# Antibody mutations at the RnfH interface

The target is protein RnfH from Neisseria gonorrhoeae.

Target sequence: MLEIEIVYGLPDRQVLKTMQLAEGTTVRTAALQSGLDGIFENLNLHSAPLGIFGKAVKDDTPLRDGDRIEVYRPLLIDPKEARRKRVQNQEE

Starting antibody Fv, numbered sequentially along each chain: VH: QVQLVQSGAEVKKPGASVKVSCKASGYDFVDALMHWVRQAPGQGLEWMGRINPGDGNTKYAPRLQDRVTMTRDTSTSTVYMELSSLRSEDTAVYYCARELPGVGPGAPPGFYWGQGTTVTVSS VL: DVVMTQSPLSLPVTLGQPASISCKSSQSFPDFWANYALNWFQQRPGQSPRRLIYKASNRASGVPDRFSGSGSGTDFTLKISRVEAEDVGVYYCMQNPMHSSTFGQGTRLEIK

Backbone model:
């Protein structure tokens, strides 16, 4: 069994889930089984870009125990918007 | 505004147990991981473990796994760390810390610490 | 288990001068993984720690630009370009993979 994390987020909400998966599970298969599209209405888990530890990967990439999968939004965010959101987070 | 408010200081005898609480506010409690870290007087930080409040999944430091239990109560947005069979070397400040994972530039990560809880173990 | 080794453990610095702290991991990971999981924390006297650097080189919110992180693989460095009085404290590196996290021993920065 593999233990992995998977994370997706919008500017105002991020959700990290943990999953227990069979050995040999691929990154796309894990994403499709995550249930994140039940939380985020506009998320298409069949097509969303995926990464492992921040590095974009192919769908058929096998997972390793302890991997963190990142589910990316399509490149729809304006660079100015991303910069503005980082400034908001500095108010901590 | 994220806040992590921990329970008050405790004095314990060797062999007892202690249960420290950490109440979270200012974010959706089940969305992020909660870590526990302790610091003995004059010493460095020691990671004890973490809990995912969403499903109760836990990981513990190997040195402590036989004595530590982490739980959560989603109805009060509170995590708990219980350490059993206390020894004098367990005297420390115990911190909870929230990890916000971060995904791309639009959702940067965070790591927020509670104020700490002093636990003193003395005979 | 991964061991994170910091040097120096004690760092006396003259105000306004640069400071550099090294952190070495006992276990080699691919660079993107090692960098992803590498954090630096500052603990001022009597306070809770705060994160300075995440993913090896990114400053956390509200951290002055005199702090920078660099490195990859097993070797990481925290630099302070000009030490100020408020920088007194202990600095920790931490590698934070899913199954276990590990702090370095800490580096105590003092004004000499």
């Amino acid at each position: 069994m593999l233990e992995i994390e998977i994370v997706y987020g919008l500017p105002d909400r991020q959700v990290l889930k943990t999953m227990q998966l069979a050995e040999g599970t691929t990154v796309r298969t894990a994403a499709l089984q995550s249930g994140l599209d039940g939380i985020f209405e506009n998320l298409n888990l069949h097509s969303a870009p995926l990464g492992i530890f921040g590095k974009a990967v192919k769908d058929d990439t096998p997972l390793r125990d302890g991997d963190r999968i990142e589910v990316y939004r399509p490149l729809l965010i304006d660079p100015k918007e991303a910069r503005r959101k980082r400034v908001q987070n500095q108010e901590e | 505004q994220v806040q992590l408010v921990q329970s008050g200081a405790e004095v314990k005898k060797p062999g007892a147990s202690v249960k420290v609480s950490c109440k979270a506010s200012g974010y959706d409690f089940v969305d992020a991981l909660m870590h526990w870290v302790r610091q003995a007087p004059g010493q460095g930080l020691e990671w004890m473990g973490r809990i995912n409040p969403g499903d109760g999944n836990t990981k513990y430091a190997p040195r402590l796994q036989d004595r530590v239990t982490m739980t959560r109560d989603t109805s009060t947005s509170t995590v708990y760390m219980e350490l059993s069979s206390l020894r004098s070397e367990d005297t420390a400040v115990y911190y909870c810390a929230r990890e916000l994972p971060g995904v791309g530039p639009g959702a940067p990560p965070g790591f927020y610490w509670g104020q700490g809880t002093t636990v003193t173990v003395s005979s | 288990d991964v061991v994170m080794t910091q040097s120096p453990l004690s760092l006396p610095v003259t105000l306004g001068q640069p400071a550099s702290i090294s952190c070495k991991s006992s276990q080699s990971f691919p660079d993107f993984w090692a960098n992803y999981a590498l954090n630096w924390f500052q603990q001022r006297p009597g306070q809770s720690p705060r994160r300075l650097i995440y993913k090896a080189s990114n400053r956390a919110s509200g951290v002055p630009d005199r702090f920078s992180g660099s490195g990859s693989g097993t070797d990481f460095t925290l630099k302070i370009s000009r030490v100020e009085a408020e920088d007194v404290g202990v600095y920790y590196c931490m590698q934070n993979p899913m199954h276990s996290s590990t702090f370095g021993q800490g580096t105590r920065l003092e004004i000499k």

All structures and outcomes here are computed predictions, not laboratory measurements.

## 1. Light-chain position 32

Does light-chain F32->Y make the antibody less effective at binding? No, it is predicted to be equally effective, so the start remains the incumbent, the best design so far. Both rings pack on target F53. Tyrosine trades contact with target K55 for a hydrogen bond to R64, apparently an even exchange.

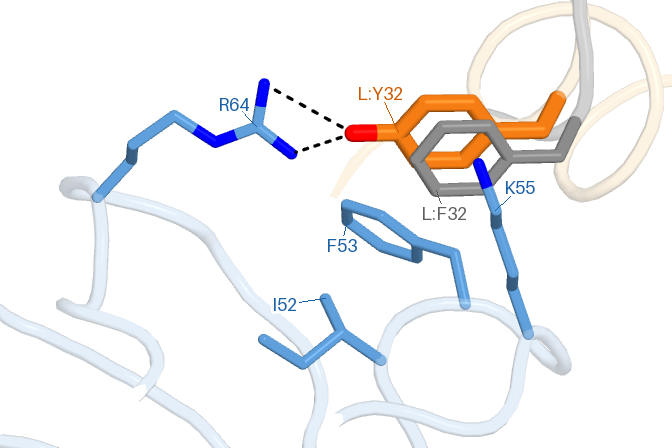
Light-chain F32->Y, with the old side chain gray, the new one orange, and target I52, F53, K55 and R64 blue. Each close-up shows one of several predicted models, with close polar atoms joined by dashes; a bond that most other predictions lack is treated as absent in the text.

## 2. Heavy-chain positions 101, 103 and 112

Which binds more tightly, the heavy-chain P101->Q/V103->L/Y112->A mutant or the incumbent? The incumbent, by a large predicted margin. Q101 keeps proline's contacts with target V7 and L16 and adds hydrogen bonds to Q14 and R68. L103 exchanges target Y72 for G9 and Q14, while position 112 makes no lasting contact. The pose shifts, which may outweigh the new bonds.

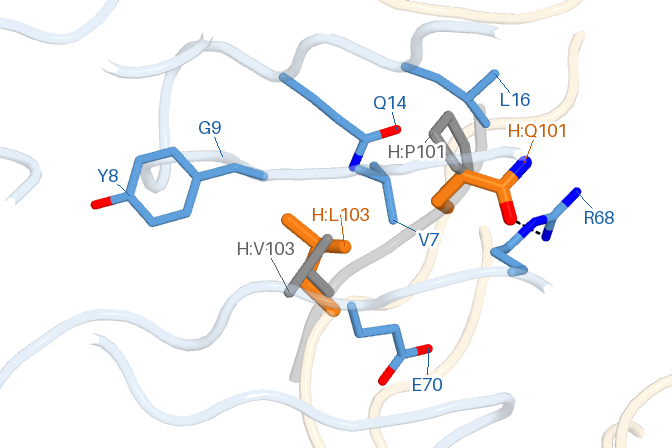
Heavy-chain P101->Q/V103->L near target V7, Q14, L16 and R68.

## 3. Light-chain positions 32 and 37

Would you agree that light-chain F32->Y/A37->L makes a better binder? The prediction agrees, and this mutant becomes the incumbent. Y32 stays against target F53, and L37 now reaches that ring, where alanine had no stable contact. Since F32->Y alone changes little, leucine's added hydrophobic packing probably supplies the gain.

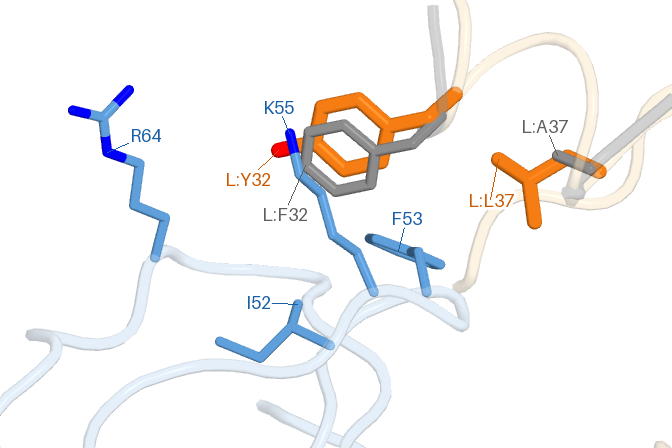
Light-chain F32->Y/A37->L near target F53 and K55.

## 4. Light-chain position 32

Is the light-chain Y32->V mutant predicted to be the better binder? No, it is comparable, and the incumbent stays. Valine still touches target F53 and adds K55, suggesting that this position does not need an aromatic ring.

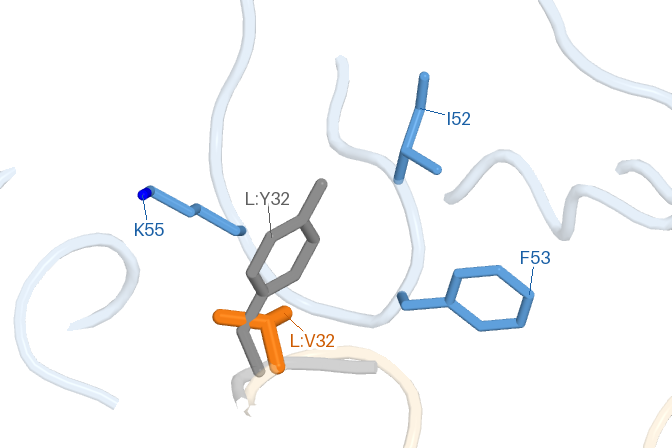
Light-chain Y32->V beside target I52, F53 and K55.

## 5. Light-chain position 98

If we make light-chain M98->I, do we lose affinity? Yes, predicted affinity falls, so methionine stays. Both side chains touch target E3, I4, E5 and G66, but heavy-chain R50 loses its salt bridge to target E5. Branched isoleucine may disturb surroundings that flexible methionine accommodates.

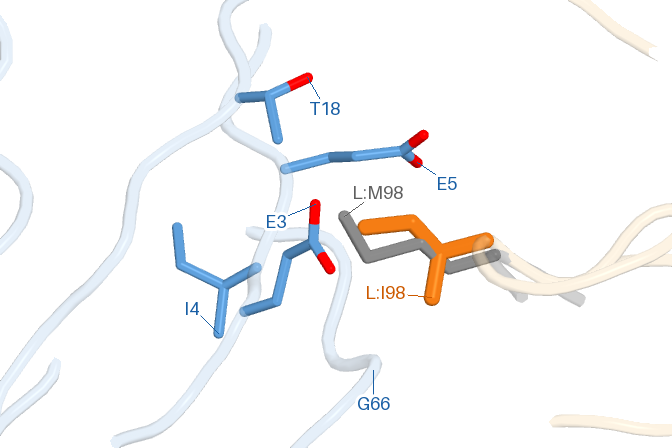
Light-chain M98->I beside target E3, I4, E5 and G66.

## 6. Heavy-chain positions 100 and 106

Does heavy-chain L100->N/G106->Y gain or lose affinity? Neither; predicted affinity is conserved, and the incumbent stands. N100 replaces packing on target Q14 with a hydrogen bond. Y106 rests on target P11 and R73, which glycine only grazes. Losses elsewhere, including the salt bridge from heavy-chain D31 to target R13, may offset this.

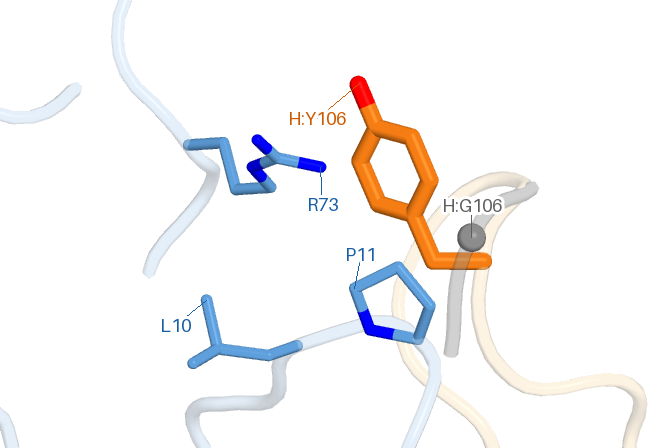
Heavy-chain G106->Y near target L10, P11 and R73.

## 7. Heavy-chain positions 31, 103 and 107

Does heavy-chain D31->Y/V103->I/A107->L weaken binding? No, modelled binding is about the same, and the incumbent remains. Y31 keeps target V15 but loses the R13 salt bridge and the backbone hydrogen bond with L16. I103 adds target G9 and Q14, which L107 leaves for target L10, P11 and R73. New packing seems to balance lost polar bonds.

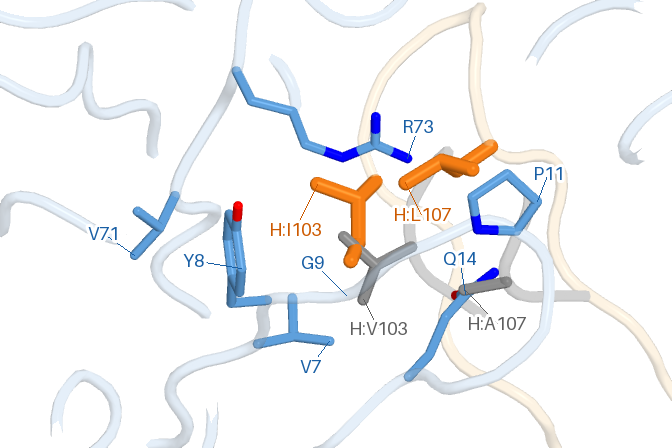
Heavy-chain V103->I/A107->L near target V7, P11, Q14 and R73.

## 8. Heavy-chain position 55

Compare heavy-chain D55->N with the incumbent: which binds more tightly? The incumbent; the mutant is predicted to be far worse. Either residue only brushes target T18, so local contacts do not explain the drop. Removing the charge may act indirectly: heavy-chain N57 loses its hydrogen bond to target E3, and heavy-chain V103 leaves target Y72.

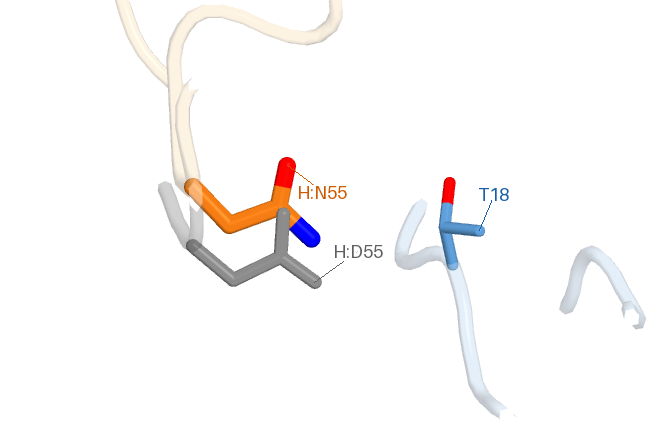
Heavy-chain D55->N beside target T18.

## 9. Heavy-chain 101, light-chain 33 and 36

Heavy-chain P101->H / light-chain W33->Y/Y36->Q improves binding: agree or disagree? Disagree; it is predicted to bind worse and is set aside. H101 keeps target L16 and swaps V7 for R68, while Y33 preserves tryptophan's contact with target F53. Q36 also keeps target F53 but loses G54, R68 and the hydrogen bond to E70. That loss is a plausible cause, though it is not tested alone.

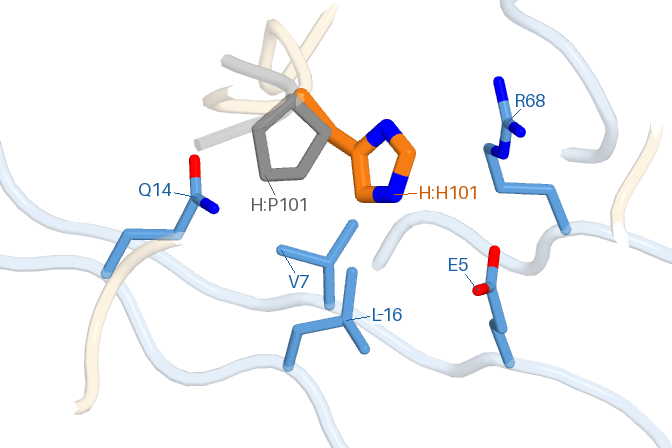
Heavy-chain P101->H near target V7, L16 and R68.

## 10. Heavy-chain position 101

Is heavy-chain P101->V predicted to give the better binder? Yes, and it becomes the incumbent. Valine keeps target L16 and trades V7 for R68, while heavy-chain D31 and D55 gain hydrogen bonds to the target backbone at Q14 and T18. Replacing rigid proline with a compact hydrophobic residue may help neighbouring loops settle along this strand.

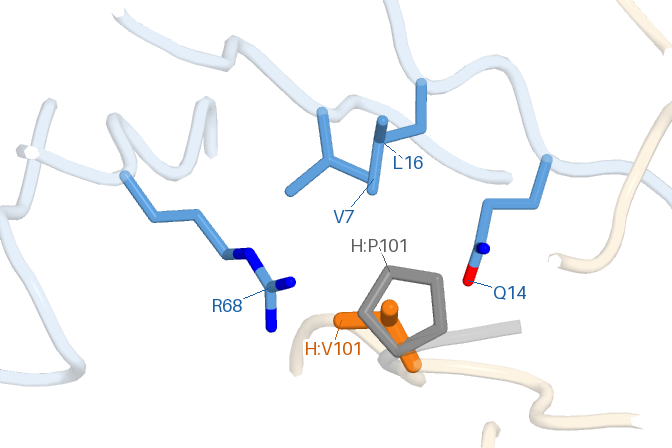
Heavy-chain P101->V near target V7, Q14, L16 and R68.

## 11. Heavy-chain 31 and 100, light-chain 32

If we make heavy-chain D31->H/L100->N / light-chain Y32->E, do we lose affinity? Yes, computed affinity falls, and the incumbent stays. H31 touches target V15 but gives up aspartate's hydrogen bonds to Q14. N100 hydrogen-bonds to target Q14 instead of packing on it. E32 leaves target F53 and K55 for a salt bridge with R64. The pose also moves, and no single mutation can be blamed.

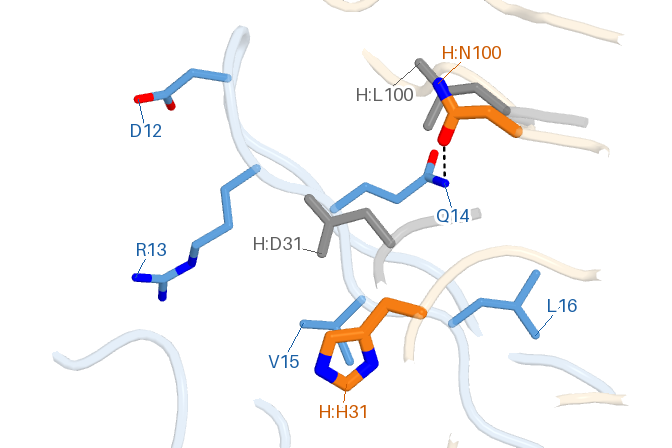
Heavy-chain D31->H/L100->N near target R13, Q14 and V15.

## 12. Heavy-chain position 55

Does heavy-chain D55->Y gain or lose affinity? It loses predicted affinity, so aspartate stays. In this incumbent, D55 hydrogen-bonds to both the backbone and side chain of target T18. Tyrosine lies against target K17 instead, apparently a poor substitute for those polar contacts.

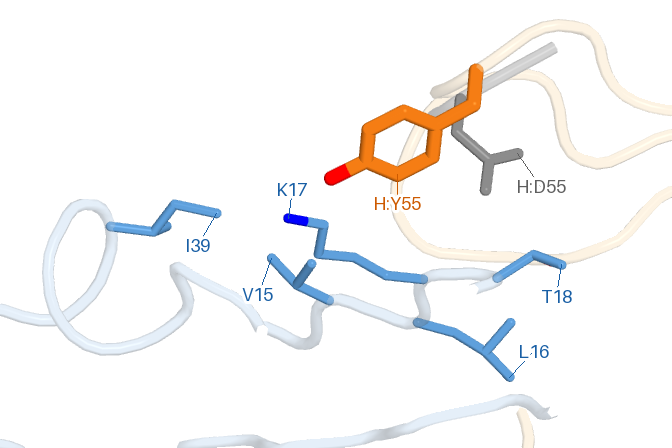
Heavy-chain D55->Y beside target K17 and T18.

## 13. Heavy-chain 54 and 57, light-chain 33

Does heavy-chain G54->F/N57->V / light-chain W33->R make binding less effective? No, it is predicted to be slightly more effective, and all three mutations enter the incumbent. F54 covers target V15, K17 and I39, where glycine had no persistent contact, and V57 keeps asparagine's packing on target T18. R33 stays on target F53 and gains a salt bridge to D67, though it approaches the positive R64. Either the added packing or the charge pair could contribute.

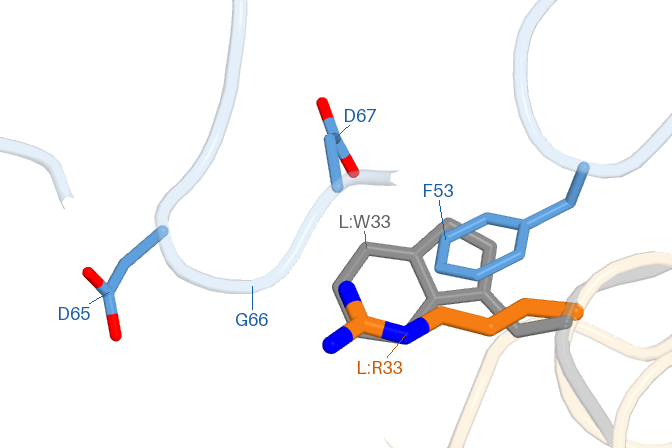
Light-chain W33->R near target F53 and D67, with the old binder superimposed on the new pose.

## 14. Heavy-chain positions 54 and 109

Which binds more tightly, heavy-chain F54->M/P109->S or the incumbent? Neither; they are predicted to be equivalent, so nothing is carried forward. In a shifted pose, M54 keeps target V15 but loses K17 and I39, and S109 drops proline's faint contact with target Q90 and E91. A new salt bridge from heavy-chain D28 to target R13 may compensate.

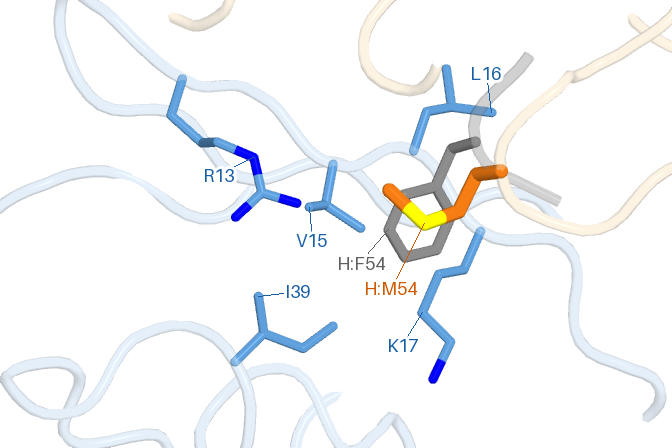
Heavy-chain F54->M near target V15, K17 and I39.

## 15. Heavy-chain 31, light-chain 98

Would you agree that heavy-chain D31->G / light-chain M98->I beats the incumbent? The prediction disagrees: they are about equal, and the incumbent stays. G31 loses the salt bridge to target R13 but keeps a backbone hydrogen bond to Q14. I98 trades target E3 and I4 for D67 and R68 as the antibody repositions. This different seating may explain why isoleucine is tolerated here.

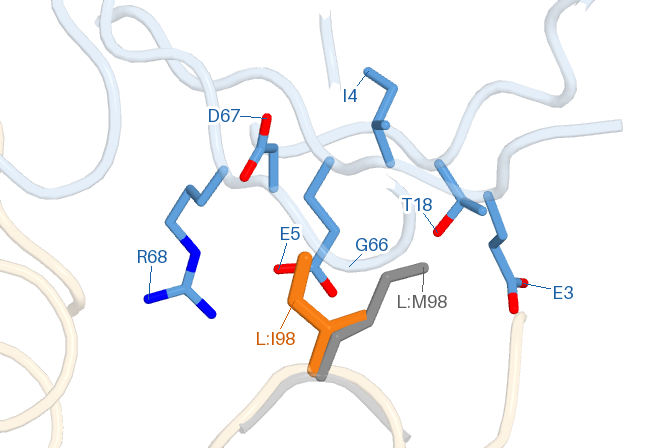
Light-chain M98->I near target E5, G66, D67 and R68.

## 16. Heavy-chain 57, light-chain 33

Is heavy-chain V57->H / light-chain R33->H predicted to bind better? No, comparably, and the incumbent holds. The pose shifts, with H57 keeping target T18 and adding a hydrogen bond to E3. H33 retains target F53 while shedding both the attraction to D67 and the likely repulsion from R64, changes that may cancel.

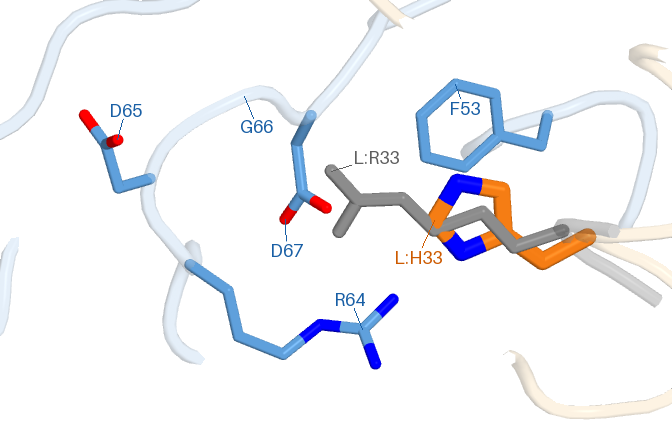
Light-chain R33->H near target F53, R64 and D67.

## 17. Heavy-chain positions 101 and 105

If we make heavy-chain V101->F/P105->Y, do we lose affinity? Yes, predicted affinity dips slightly, and neither mutation is kept. F101 retains target L16 and R68 and adds a backbone hydrogen bond to Q14. Unlike proline, Y105 engages target R73 and L76. The extra bulk may drive the accompanying change of pose, which breaks the salt bridge from heavy-chain D31 to target R13.

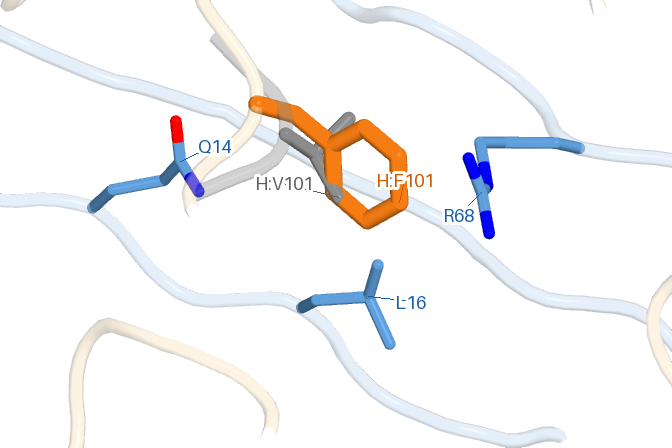
Heavy-chain V101->F beside target Q14, L16 and R68.

## 18. Heavy-chain 101 and 106, light-chain 60

Does heavy-chain V101->S/G106->E / light-chain A60->S gain or lose affinity? Neither; predicted affinity is conserved, and the incumbent stays. E106 forms salt bridges with target R73 and K85, which glycine hardly reaches, and S60 adds a hydrogen bond to target E91. S101 largely loses valine's packing on target L16 and R68, possibly cancelling those gains.

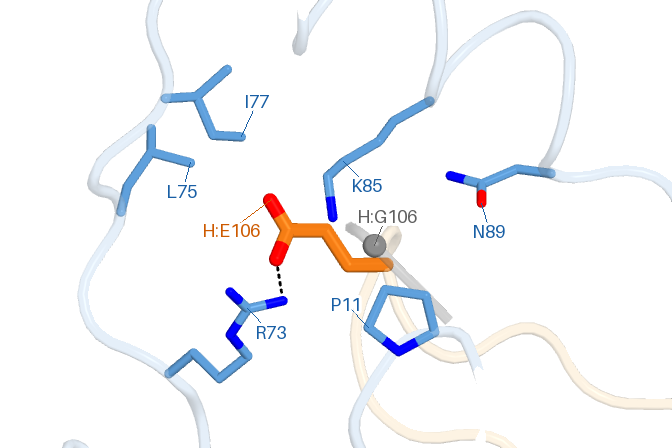
Heavy-chain G106->E near target R73, I77 and K85.

## What the predictions favor

The best design is mutant 13, predicted to bind far better than the start. It carries heavy-chain G54->F/N57->V/P101->V and light-chain F32->Y/W33->R/A37->L.

Final sequence: VH: QVQLVQSGAEVKKPGASVKVSCKASGYDFVDALMHWVRQAPGQGLEWMGRINPFDGVTKYAPRLQDRVTMTRDTSTSTVYMELSSLRSEDTAVYYCARELVGVGPGAPPGFYWGQGTTVTVSS VL: DVVMTQSPLSLPVTLGQPASISCKSSQSFPDYRANYLLNWFQQRPGQSPRRLIYKASNRASGVPDRFSGSGSGTDFTLKISRVEAEDVGVYYCMQNPMHSSTFGQGTRLEIK

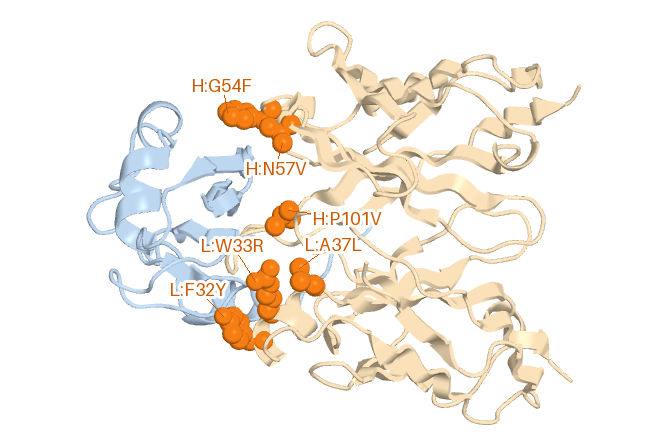
The final complex, with the target pale blue, the binder pale orange and side chains that differ from the start as orange spheres.

Around target F53, the predictions favor hydrophobic packing from the light chain: leucine at 37, and a ring or valine at 32. Light-chain 33 accepts several side chains that reach this ring, while light-chain Y36 both packs there and hydrogen-bonds to target E70. Methionine is the safer choice at light-chain 98.

Along target R13 to T18, they favor a heavy chain that mixes packing with hydrogen bonds, most clearly through valine at 101 and aspartate at 55. A hydrophobic residue at heavy-chain 54 may help, and heavy-chain D31 is replaceable in some combinations. Heavy-chain R50 and K59, never varied, pair with target E5 and E3.

The predictions argue against asparagine or tyrosine at heavy-chain 55. On the weaker evidence of combined mutations, they also disfavor large residues at heavy-chain 101, glutamate at light-chain 32 and glutamine at light-chain 36. Extra contacts near target R73 bring no predicted net gain in mutants that give up contacts elsewhere.